# Fitting a nanobody to a charged surface on acylphosphatase

This site on a bacterial acylphosphatase, where strands run alongside a helix, poses a problem of mixed chemistry. Acidic and basic side chains lie close together, so a charge placed to attract one neighbour may repel another. The polar groups of the exposed backbone also need partners if a binder displaces their water.

The target sequence was: MTDKANATCRKIHVTGRVQGVGFRAWTQDQAHELGVTGWVRNNPDGSVTALACGDTETLKRFGERLQDGPVAASVDELRTETADQADAPPSGFSIHK

The starting binder was a 126-residue nanobody: QVQLVESGGGLVQAGGSLRLSCAASGRTSKIRSMGWFRQAPGKEREIVGAINWRDGSTYYADSVRGRVTISRDYAQNTVYLQMNSLKPEDTAVYYCAAERIYYGDGFPTEEEYSYWGQGTQVTVSS

The predicted pose of the binder on its target:
Amino acid sequence: MTDKANATCRKIHVTGRVQGVGFRAWTQDQAHELGVTGWVRNNPDGSVTALACGDTETLKRFGERLQDGPVAASVDELRTETADQADAPPSGFSIHK
Amino acid sequence: QVQLVESGGGLVQAGGSLRLSCAASGRTSKIRSMGWFRQAPGKEREIVGAINWRDGSTYYADSVRGRVTISRDYAQNTVYLQMNSLKPEDTAVYYCAAERIYYGDGFPTEEEYSYWGQGTQVTVSS
């Protein structure tokens, strides 16, 4: 049984060499390819936060891609937790500053 | 990137004990959770238990609570499932699973584990 009828949201926090290496743009590309809605931003401490909404299998694939990252990045840890549905955008995946 | 190999399965009499091993190889430094699952003939696969790789905390399904223990060996990148007081209903293929994503609000669900072993058969005779 697939979860296509119900979307869930995850707050994702990524540490490592993930700023200044094209990570946010690459993340947006992955989200578009997979059909993930949400956003991604750089944090002042050098980490990256994303909100990602989609079905469970899609979000698993998205997380796997973020762990690999673009060639210039080096991901140390990807942490995920359940996110409030009120934070979910209706569509699209944007880069926040 | 992570490969898992289970071992230690076999035939055991009811009331007996068995220890399963799951050896991880590849990019094991990124593992954050490991779990044991089982699938009995004609049934859906179910969790047996899991261990948080960072702090060693464990979870056990109600059907096995008190009879199993999950432990780990950091040096060998191995997790163990010690099963005691085995019953015929414990007969199943047992799978090891691992996940690199850190789940901050609990353990991954079955669908959230990315790496799976091939399974090892446990048969409990009466």

Residues are numbered sequentially along each chain, without an antibody numbering scheme. Nothing here was measured: the structures were computed, and every statement about binding was inferred from them. Each design was compared with the template, meaning the best design up to that point.

At the start, the binder's CDR3 loop paired its backbone with target L78 and T80, and reached both the helix and target R10. CDR1 and CDR2 added contacts at target V75 and E77.

## CDR3 between the helix and the strands

The first design, R100->H + Y103->T, was predicted to bind far worse. Binder R100 had hydrogen-bonded to target Q67 and formed a salt bridge with D68, while binder Y103 had rested against target R10 and T80. Both replacements were shorter, but the complex could not be modelled reliably, so neither could be singled out.

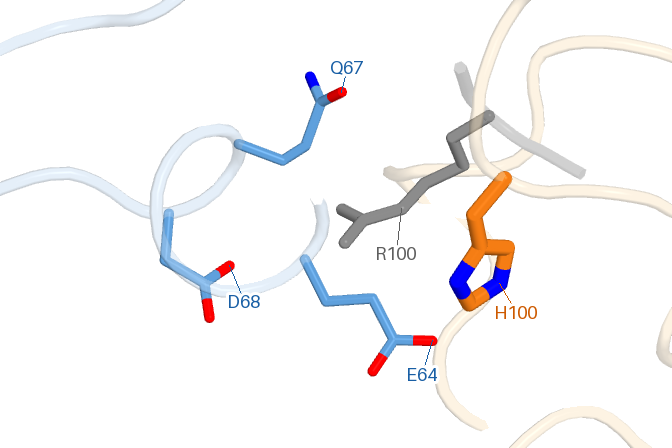
R100->H near target E64, Q67 and D68, with the old side chain in gray, the new one in orange and target residues in blue. The close-ups each come from a single predicted structure, whose polar contacts are dashed; the text counts only contacts that most of the models share.

Y103->F + S114->R also gave much worse predicted binding. Phenylalanine kept the ring at 103 without its hydroxyl, and a long, positive arginine replaced the serine that had hydrogen-bonded to target E64. With no dependable structure, the cost could have come from either mutation.

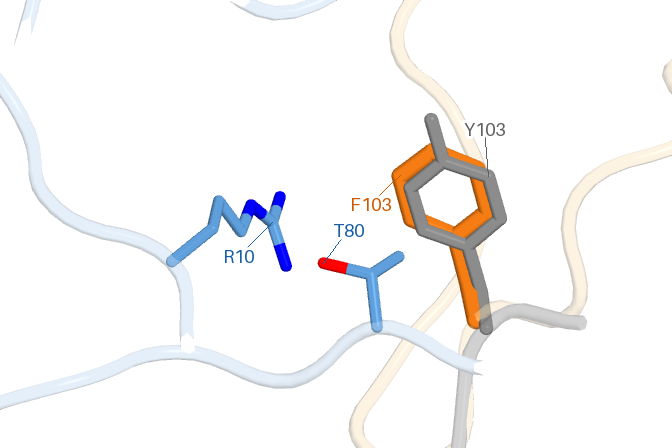
Y103->F beside target R10 and T80.

With E112->Y alone, predicted binding was far worse. Binder E112 had formed a salt bridge with target R10, which a neutral aromatic ring could not reproduce. The new placement was uncertain, but lost charge and added bulk were both plausible causes.

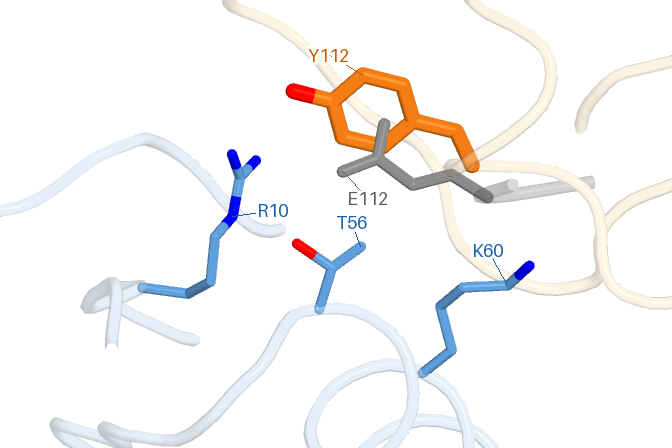
E112->Y near target R10, T56 and K60.

S33->T + G104->E was predicted to bind worse. Binder position 33 made no stable contact with the target in either form. E104 kept the glycine's backbone hydrogen bond to target T80 and gained a salt bridge with R79, but it also put negative charge near E81. Binder R32 lost its close packing against target E77 as well. Repulsion may have offset the new attraction, although an indirect effect of T33 remained possible.

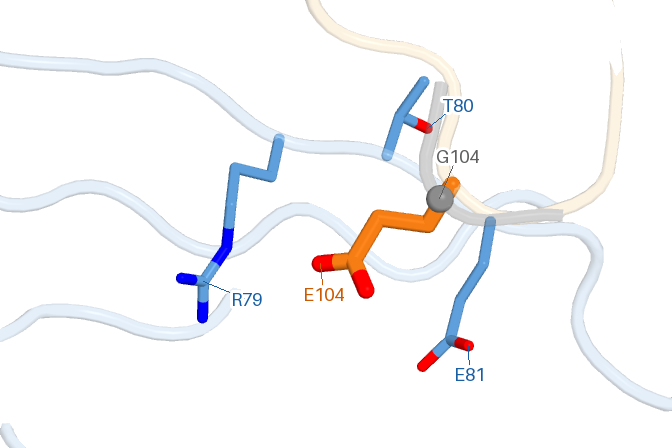
G104->E among target R79, T80 and E81.

The next design, Y103->W, was predicted to bind much worse, and no trustworthy complex emerged. Tryptophan was still aromatic, but its larger ring system may have fitted poorly where tyrosine had lain against target R10 and T80.

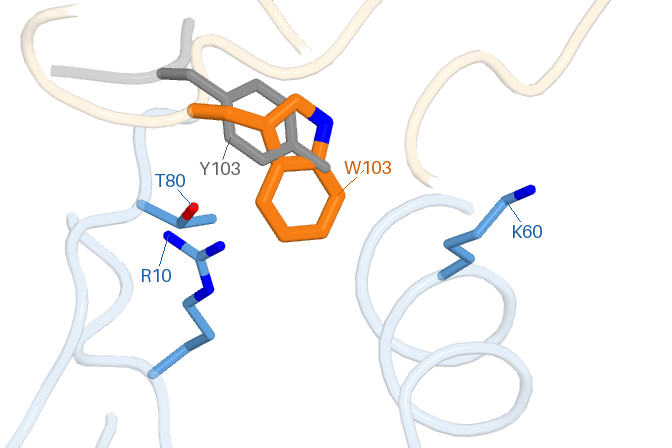
Y103->W with target R10, K60 and T80.

## The strand edge and its neighbours

For Y102->K + E112->T, the prediction was far worse binding. Binder Y102 had lain against target E77 and R79 while its backbone paired with L78 and T80. Lysine introduced positive charge into that mixed setting, and threonine removed an acidic partner of target R10. The model was too uncertain to separate these effects.

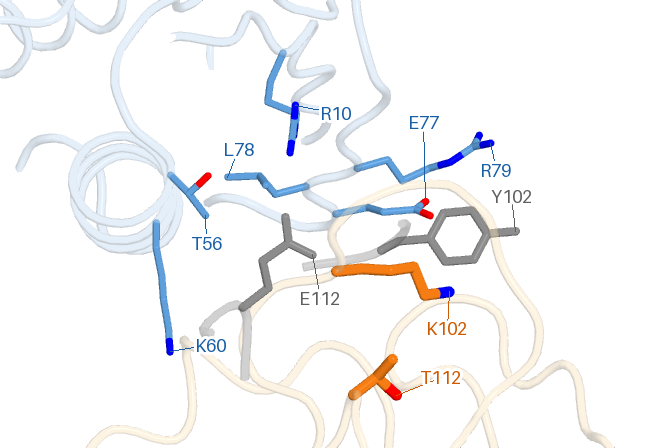
Y102->K + E112->T with target R10, T56, K60, E77, L78 and R79.

Y102->A + D105->Q was likewise predicted to bind far worse. A102 kept the backbone pairing and still touched target E77 and R79, though with a much smaller side chain. Q105 retained the aspartate's contact with target E81 and hydrogen bonds to T82, but lost its salt bridge to R10. Binder I101 also lost contact with target Q67, and Y103 with R10. Preserved hydrogen bonds evidently did not compensate for the loss of the ring, the charge or both.

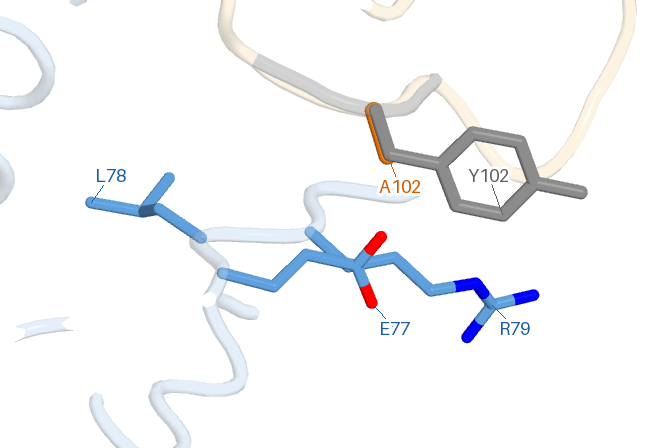
Y102->A beside target E77, L78 and R79.

G104->S + S114->T was predicted to bind better and became the template. S104 kept the backbone pairing with target T80, added hydrogen bonds to the T80 backbone and to E81, and nestled against R79. T114 preserved the serine's hydrogen bond to target E64. The new contacts pointed to position 104, where a small, neutral hydroxyl could engage E81 without glutamate's repulsion, but the mutations were not tested separately.

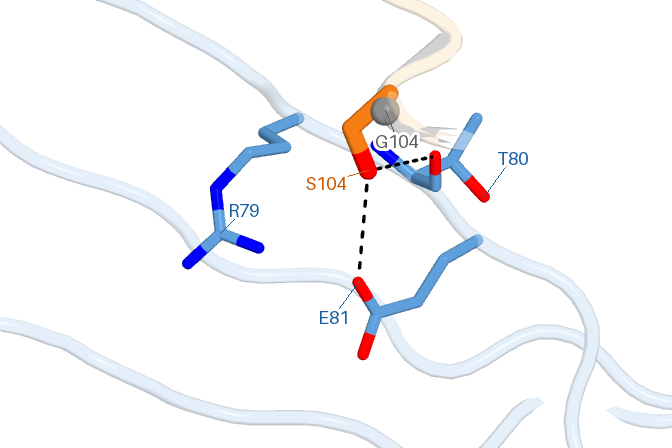
G104->S among target R79, T80 and E81.

On this template, Y103->R led to far worse predicted binding and no reliable placement. The mutation exchanged a ring lying against target R10 and T80 for a flexible, positive side chain. Repulsion from R10 was possible, but the earlier result with neutral tryptophan suggested that shape mattered too.

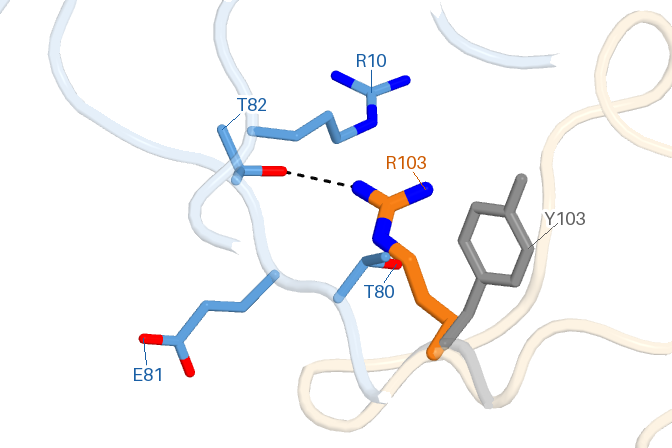
Y103->R near target R10, T80, E81 and T82.

## The helix face and CDR1

R100->N was predicted to bind better and was carried forward into the template. By this stage binder R100 only leaned against target Q67, without its original salt bridge, and asparagine scarcely reached Q67 at all. The gains appeared around target K60, which formed a salt bridge with binder E99 and hydrogen bonds with T114 and the E112 backbone, replacing those to the E111 and Y113 backbones. The shorter side chain may have let the loop settle differently against the helix.

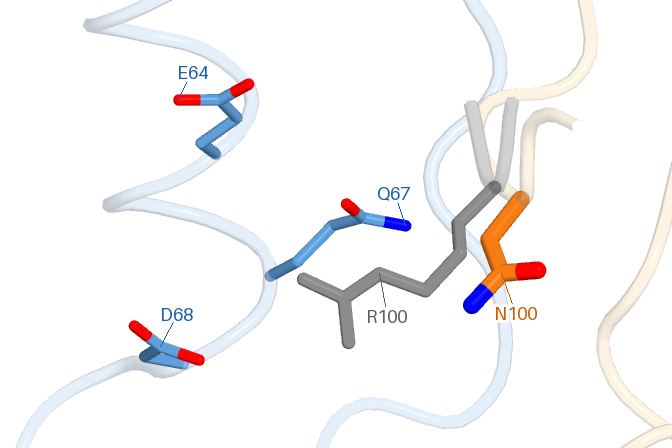
R100->N near target E64, Q67 and D68.

In CDR1, R32->F made predicted binding far worse. Phenylalanine still touched target E77 but could not keep the arginine's salt bridge. Binder Y102 also lost contact with E77, and target K60 lost its bonds to binder E99 and the E112 backbone. The charge pair at E77 may therefore have helped position the wider interface.

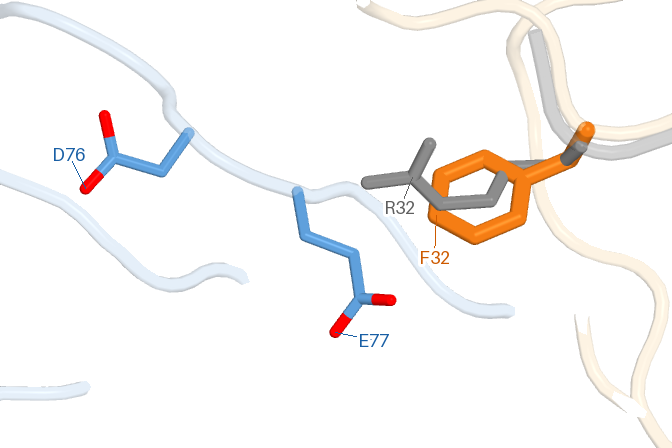
R32->F beside target D76 and E77.

## CDR3 around target R10 and K60

D105->R was predicted to bind much worse. Binder D105 had paired with target R10, touched E81 and hydrogen-bonded to T82. The altered complex could not be placed with confidence, but the mutation removed R10's acidic partner and probably brought a like charge near it.

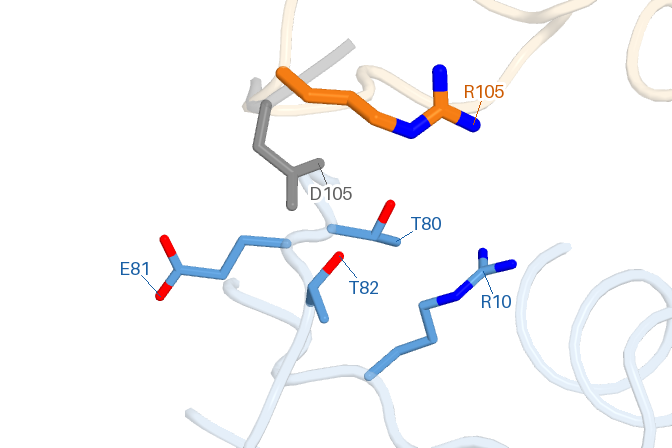
D105->R with target R10, T80, E81 and T82.

The conservative pair E99->D + T114->S gave worse predicted binding. D99 kept the salt bridge to target K60, S114 hydrogen-bonded to E64 as well as K60, and the backbone of binder N100 gained a bond to target Q67. However, binder I101 lost contact with Q67, and D105 lost its salt bridge to target R10. These slightly smaller side chains may have shifted the loop, trading valuable contacts for less useful ones.

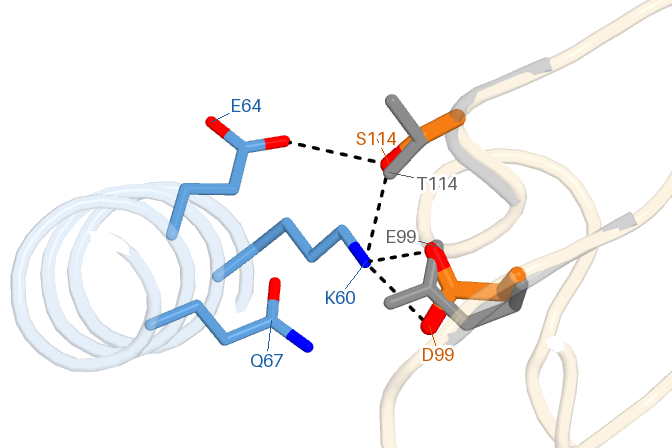
E99->D + T114->S near target K60, E64 and Q67.

With D105->S, binding was predicted to be far worse, and the modelled arrangement was unreliable. Serine could in principle hydrogen-bond to target T82, but it offered R10 no negative charge. Together with the glutamine and arginine designs, this suggested that polarity alone was insufficient at 105.

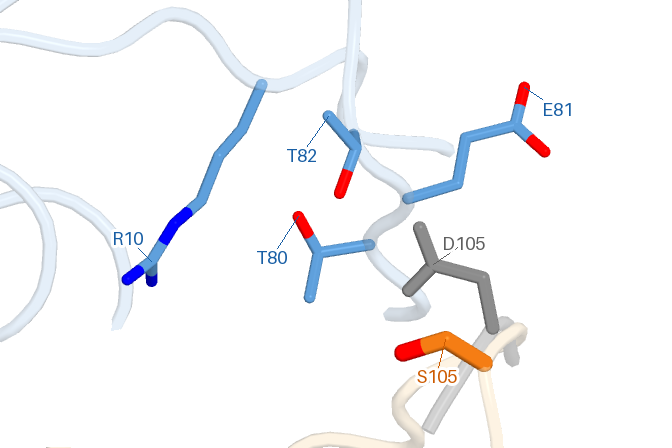
D105->S with target R10, T80, E81 and T82.

## Packing between helix and strand

I101->Q + Y103->Q was predicted to bind far worse, with no dependable complex to inspect. Binder I101 had fitted against target G63, Q67, L78 and T80, and Y103 against R10 and T80. Flexible, polar amides probably suited these surfaces poorly, though their separate effects were unknown.

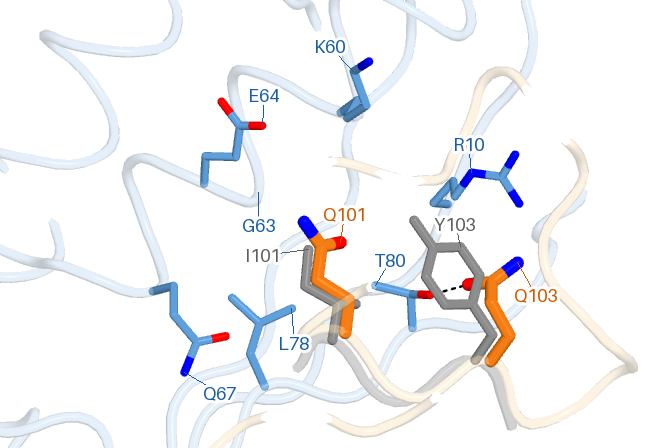
I101->Q + Y103->Q with target R10, K60, G63, E64, Q67, L78 and T80.

I101->V left predicted binding about the same, and the template kept isoleucine. Valine no longer reached target G63 but still contacted Q67, L78 and T80, suggesting that a slightly smaller branched hydrocarbon was sufficient.

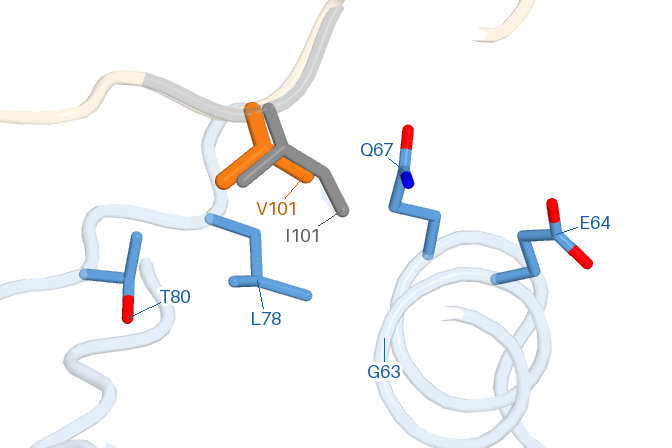
I101->V among target G63, E64, Q67, L78 and T80.

## What this target wants from a binder

The best design overall carried R100->N + G104->S + S114->T. It was predicted to bind far better than the starting nanobody, with moderate confidence in the modelled interface.

Its sequence was: QVQLVESGGGLVQAGGSLRLSCAASGRTSKIRSMGWFRQAPGKEREIVGAINWRDGSTYYADSVRGRVTISRDYAQNTVYLQMNSLKPEDTAVYYCAAENIYYSDGFPTEEEYTYWGQGTQVTVSS

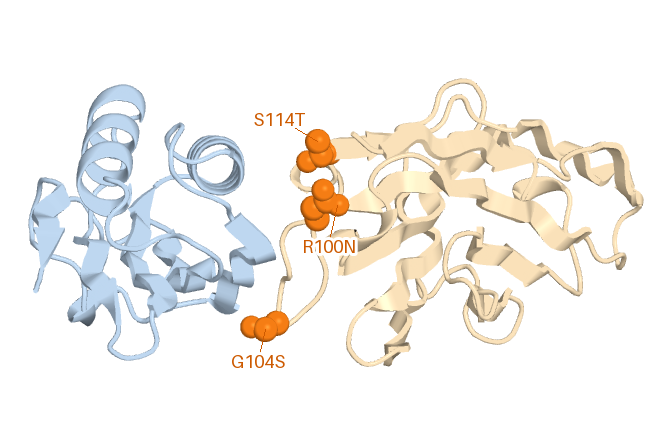
The final complex, with the target in pale blue, the binder in pale orange and side chains that differ from the start as orange spheres.

The predictions favored a CDR3 backbone paired with target L78 and T80, flanked by well-matched charges. Acidic binder residues at 105 and 112 met target R10, binder E99 met target K60, and binder R32 met target E77, supported by the untested R54.

For packing, they favored isoleucine or valine at binder position 101 and tyrosine at 103. Tyrosine also stayed at 102, although it was never mutated alone. Small, neutral polar side chains suited the remaining positions: asparagine at 100, and serine at 104 together with threonine at 114.

The changes to avoid, by these predictions, were removing the charged partners of target R10 or E77, replacing binder Y103 even with a larger ring, and possibly adding an acid beside target E81. A new salt bridge or hydrogen bond did not ensure better predicted binding when contacts elsewhere were lost.